The binder covers a long, mostly helical surface on a bacterial coiled coil domain-containing protein, where leucine, methionine and aromatic side chains lie among charged and polar ones. It is an 86-residue minibinder that sets two helices against this surface.

Target sequence: MSDRDVYVEKMKAKLDEWNADIDKLQAQAKAAEADAKANNEKQLAEMRTQRDEAQAKLKEAQNASDAAWDDMRKGMENAWDNISTSFKSAMRRFQ

Starting binder: SGREKELRRLRKELRQLKAQHIIELKKLMLQAKATLSNGLNKFEDGEISAAELGATFQIVAAQAQRMAARQGEEQAEVKAKIAAAQ

Structure prediction before any mutation:
């Protein structure tokens, strides 16, 4: 099994661990629907900006020459840590 | 009205904001899981490069970081108003 295959399987397992947190958030979100503010204007503007930045970033990656696996793996590990920390910090506000 | 009425208004505002934030958090976490899972599958199948997979992770990280920072700032602002009114 290659180093890349091992990393892919590791990351899939980490994503599967989110199922319990997602189930809890789904129940909380359903219970909170009546209390939520009915203002989506700020969210729509943010979503359009994120879409445009995502499209540009993917275009850059498609045009990039191949980089060494180790550099790409390190970048993905940093990104994963940021993702995990961001969701964990946000979830703590609801405990 | 008075101080107590203002505190009730601010506490209701915080409750409503947290409700909006929970819904947003659930939505974004589901989207992130789907996006990263799809990217990992495509990389495993050879449909995207390591650079493209890396970009996918970075896009999701930026989205999660922006959401977490904005939610924190919005709640802190309302909590500061509550503290000032007590």
């Amino acid at each position: 099994m290659s180093d890349r295959d091992v990393y892919v399987e590791k990351m899939k397992a980490k994503l599967d661990e989110w199922n319990a947190d997602i189930d809890k958030l789904q129940a909380q979100a359903k219970a909170a629907e009546a209390d939520a503010k009915a203002n989506n204007e700020k969210q729509l503007a943010e979503m359009r900006t994120q879409r445009d930045e995502a499209q540009a970033k993917l275009k850059e990656a498609q045009n990039a020459s191949d980089a060494a696996w180790d550099d790409m793996r390190k970048g993905m590990e940093n990104a994963w840590d940021n993702i995990s920390t961001s969701f964990k910090s946000a979830m703590r506000r609801f405990q | 009205s008075g101080r107590e009425k203002e505190l009730r208004r601010l506490r209701k505002e915080l409750r409503q904001l947290k409700a909006q934030h929970i819904i947003e958090l659930k939505k974004l976490m589901l989207q992130a899981k789907a996006t990263l899972s799809n990217g990992l599958n495509k990389f495993e199948d050879g449909e995207i490069s390591a650079a493209e997979l890396g970009a996918t992770f970075q896009i999701v990280a930026a989205q999660a970081q922006r959401m977490a920072a904005r939610q924190g700032e919005e709640q802190a602002e309302v909590k500061a108003k509550i503290a000032a009114a007590q």

Every structure and outcome here is computed, and none has been confirmed by experiment. Each design makes a substitution in the template, meaning the best binder so far.

What does M29V do in the binder's first helix? It is predicted to be neutral, so the template stays. Methionine lies against the target's W18, D21, I22 and F87. The shorter valine keeps I22 and F87 and trades the others for target L25, which may offset its reduced reach.

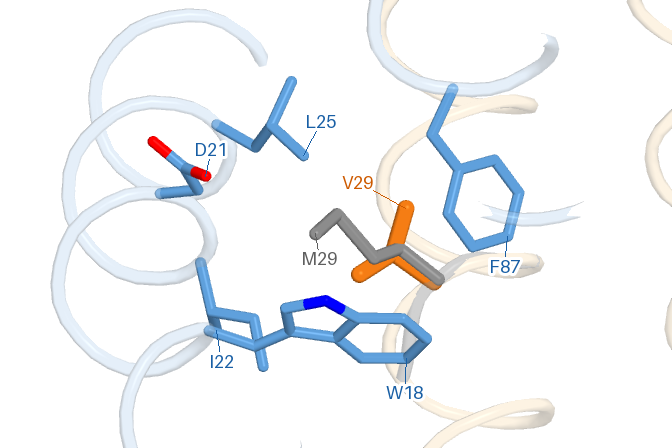
M29V, with the old side chain in gray, the new in orange, and target W18, D21, I22, L25 and F87 in blue. These views use one predicted model apiece and draw its polar contacts as dashes; the description keeps to bonds found in a majority of the models.

How does a charge reversal, R66D, fare in the second helix? The design ranks about the same and is set aside. Arginine forms a salt bridge with target E53, while aspartate finds no steady partner, suggesting that this bridge contributes little.

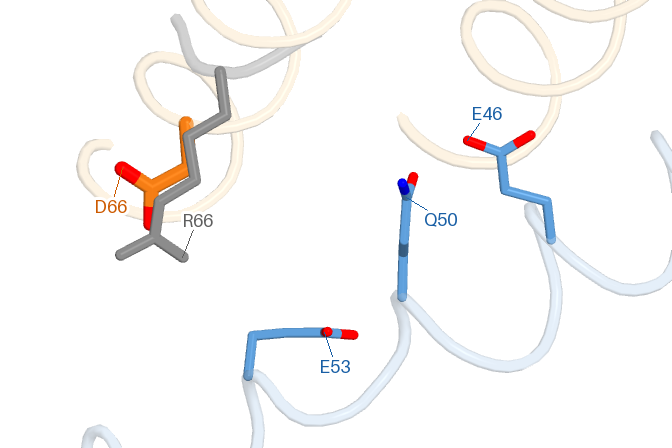
R66D beside target E46, Q50 and E53.

What about Q20H, early in the first helix? The modelled interaction gets weaker. Glutamine rests against K37 in a target loop, whereas histidine only grazes the target's A36, A38 and Q43. A rigid ring may follow this loop less easily than the flexible glutamine, which stays.

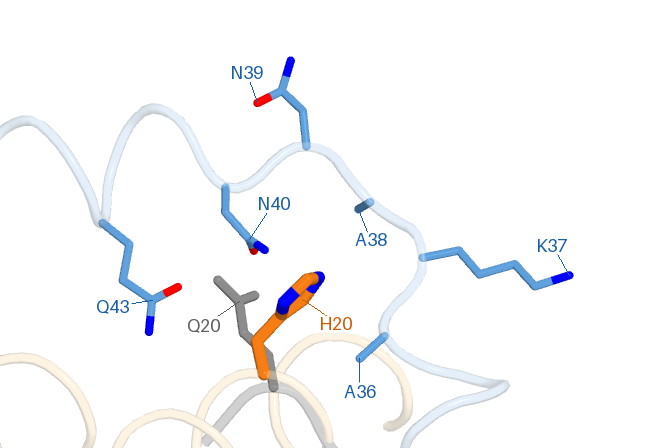
Q20H with target A36, K37, A38 and Q43.

Does K33L, midway along the same helix, change things? It gives a far poorer predicted binder and is dropped. Lysine lies along the target's L15, W18 and I22, and leucine no longer reaches I22. Lysine's long carbon chain may supply hydrophobic packing while its charged tip stays in polar surroundings, though the small contact change hardly explains so large an effect.

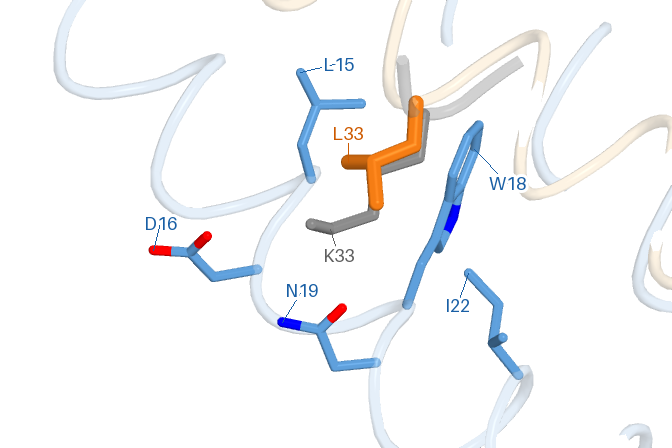
K33L among target L15, W18, N19 and I22.

And Q71L, late in the second helix? The ranking hardly moves, and the template is unchanged. Glutamine only brushes the target's A90, R93 and F94, and leucine stays just as loosely near A90 and R93. There seems to be little here for a hydrophobic side chain to bury.

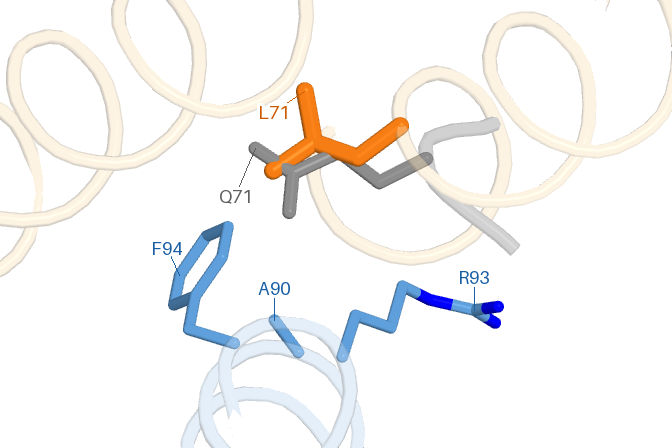
Q71L near target A90, R93 and F94.

What happens when G54K adds a side chain early in the second helix? This design ranks better and becomes the template. Glycine scarcely reaches target M76, but lysine settles against M72, G75 and M76, probably covering that nonpolar patch with its carbon chain. Nearby, binder Q58 gains a hydrogen bond to target K57.

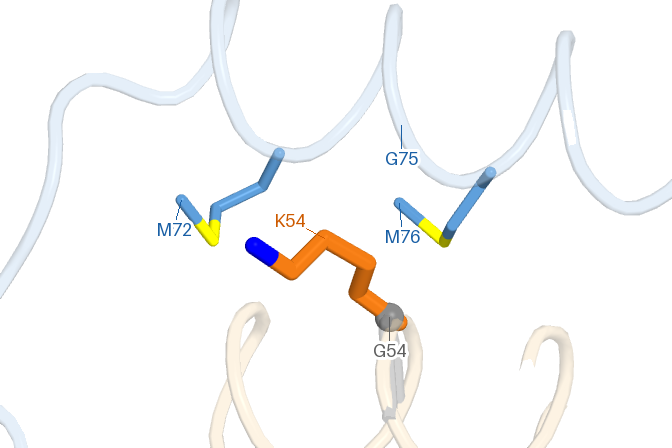
G54K with target M72, G75 and M76.

What comes of K26Y in the first helix? It is predicted to be beneficial and joins G54K in the template. Lysine contacts the target's L25 and Q26, hydrogen bonding to the latter. Tyrosine gives up that bond but spreads across I22, L25, Q26 and A29, while binder M29 picks up target L25 and M91. The broad ring plausibly improves packing along this stretch of helix.

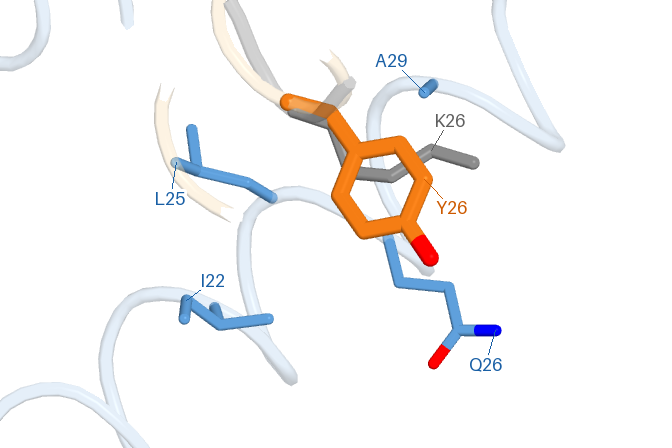
K26Y against target I22, L25, Q26 and A29.

How does the first helix take L36R? The substitution is predicted to be strongly deleterious and is discarded. Leucine sits against the target's L15 and W80. The arginine variant cannot be placed on the target with confidence, so its contacts are unknown, but the cost of burying a charge in this hydrophobic site is a likely cause.

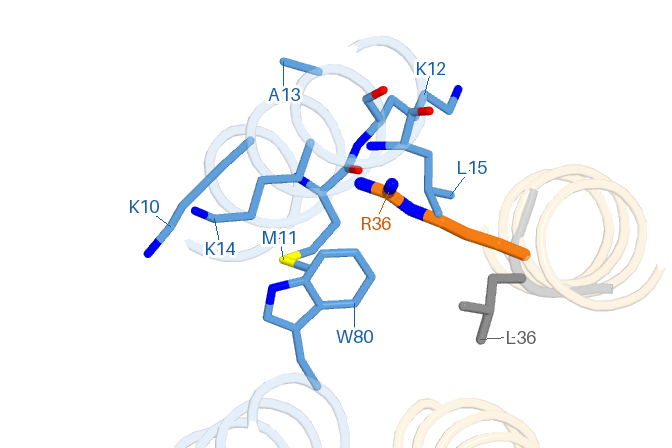
L36R, laid onto the template's pose, with target M11, K12, L15 and W80.

What if R66Q puts an uncharged residue at binder position 66? The modelled interaction is about as strong as before, and arginine stays. The salt bridge to target E53 gives way to glancing contact with Q50 and E53. As with aspartate, the bridge appears dispensable.

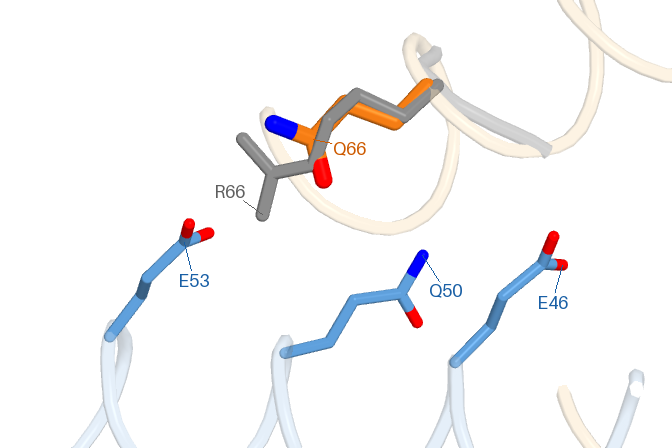
R66Q beside target E46, Q50 and E53.

Does moving a side-chain branch with L28I matter? The design ranks level with the template and is not adopted. Both isomers lean on target F87 from the first helix, so this contact seems to tolerate a modest change of shape.

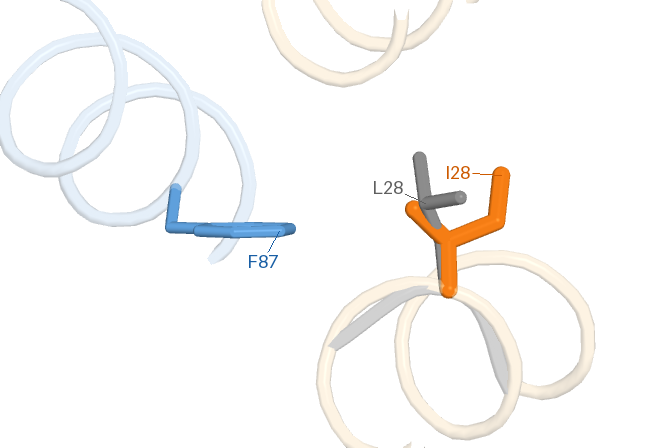
L28I next to target F87.

What does L40E do toward the end of the first helix? It ranks worse, so leucine remains. Leucine touches the target's V8, M11 and K12, and glutamate loses V8 without forming a salt bridge to K12. A carboxylate probably suits this largely nonpolar patch poorly, even with a lysine close by.

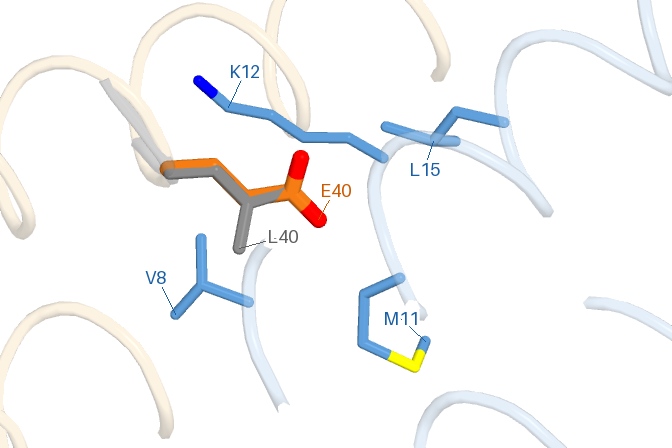
L40E among target V8, M11, K12 and L15.

How does K54R compare? This exchange is predicted to be neutral, and lysine is kept. Arginine covers the same target residues, M72, G75 and M76, which fits the idea that a long side chain matters here more than the exact group at its tip.

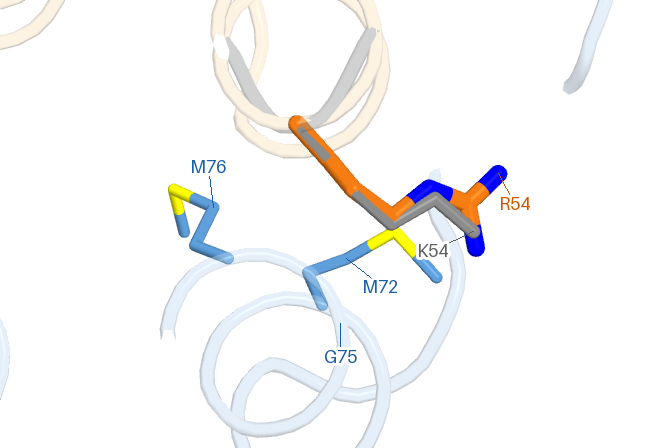
K54R with target M72, G75 and M76.

What follows from E24S, which removes a charge from the first helix? Predicted binding is essentially unchanged, as is the template. Glutamate and serine both merely skim target Q43, so the position appears peripheral.

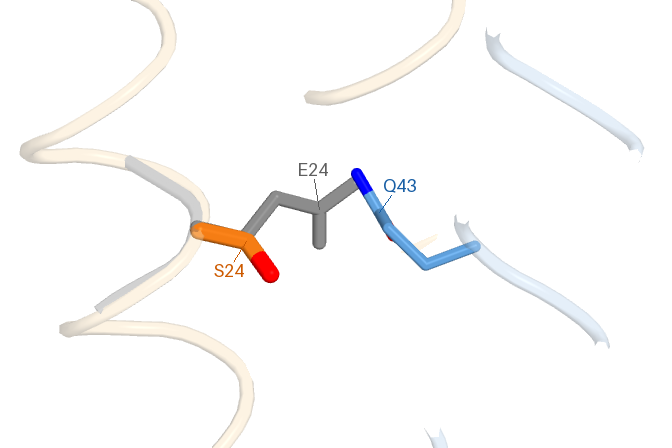
E24S near target Q43.

What about a larger hydrophobic residue, with L40W? The modelled interaction gets much weaker, and the design is dropped. Tryptophan keeps leucine's contacts with target V8, M11 and K12 and adds Y7 and M76. However, binder K33 loses target L15, and binder F57 loses target M11. The bulky ring may disturb its neighbors' packing, so touching more of the target need not mean fitting it better.

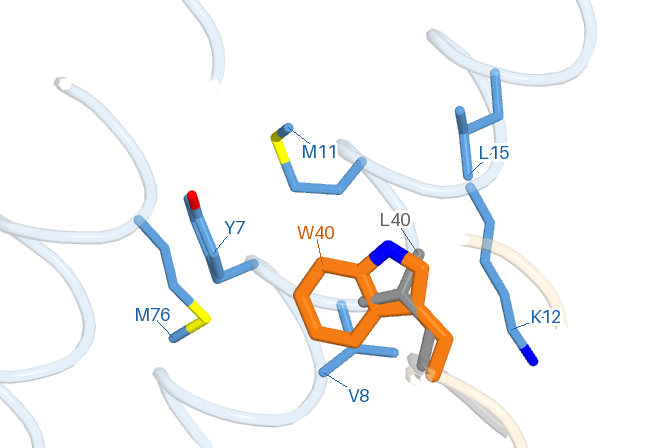
L40W among target Y7, V8, M11, K12 and M76.

Where does Q16Y, early in the first helix, land? It ranks alongside the template, which is retained. Glutamine makes only faint contact with target D35 and A36, while tyrosine rests on D35 and A38. Extra packing at this edge of the interface seems to count for little.

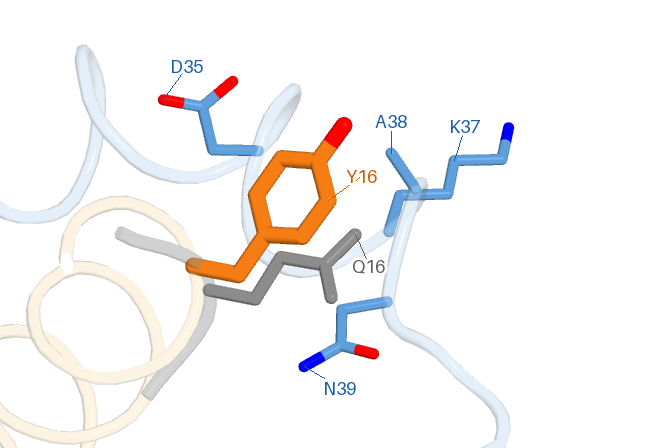
Q16Y with target D35, K37, A38 and N39.

What happens when Y26N exchanges the ring for a small amide? The result is a poorer predicted binder, so tyrosine stays. Asparagine still meets the target's L25, Q26 and A29 and hydrogen bonds to the Q26 backbone, but loses I22. Lysine also made a hydrogen bond and missed I22, which suggests that tyrosine's wider coverage is worth more than a polar bond here.

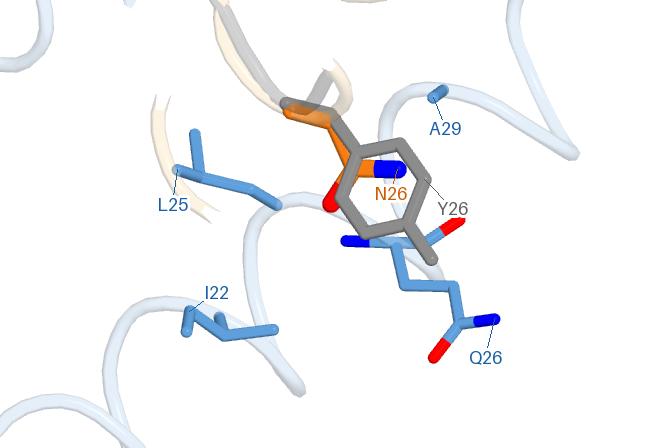
Y26N against target I22, L25, Q26 and A29.

The best design overall is K26Y+G54K. It ranks far better than the starting binder, and its interface is predicted with confidence.

Final binder: SGREKELRRLRKELRQLKAQHIIELYKLMLQAKATLSNGLNKFEDGEISAAELKATFQIVAAQAQRMAARQGEEQAEVKAKIAAAQ

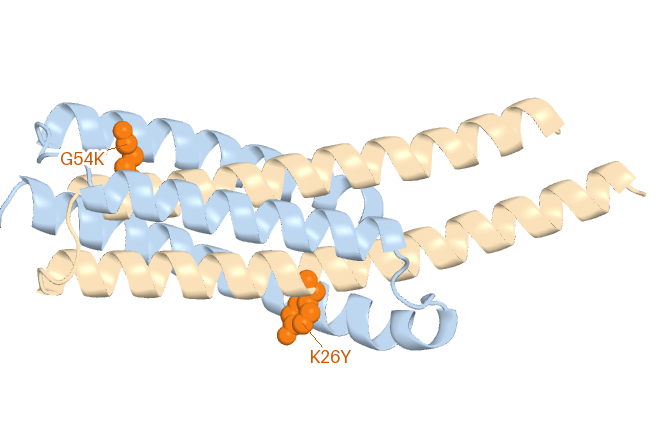
The whole final complex, with the target in pale blue, the binder in pale orange, and the K26Y and G54K side chains as orange spheres.

For this target, the predictions favor a well-fitted nonpolar stripe along the binder's first helix. Binder L25, L28 and M29 gather around target F87, with isoleucine tolerated at 28 and valine at 29. Position 26 does best with a broad aromatic ring that reaches target I22, position 33 with a long lysine, and positions 36 and 40 with leucine. On the second helix, position 54 favors lysine or arginine lying across target M72, G75 and M76. Binder F57 also packs into the modelled interface, though no substitution probes it.

The predictions argue against arginine at binder position 36, glutamate or tryptophan at 40, leucine at 33, asparagine at 26 and histidine at 20. Binder positions 16, 24, 66 and 71 accept the substitutions tried with little effect, so close packing at the central positions is expected to matter more than these contacts at the rim.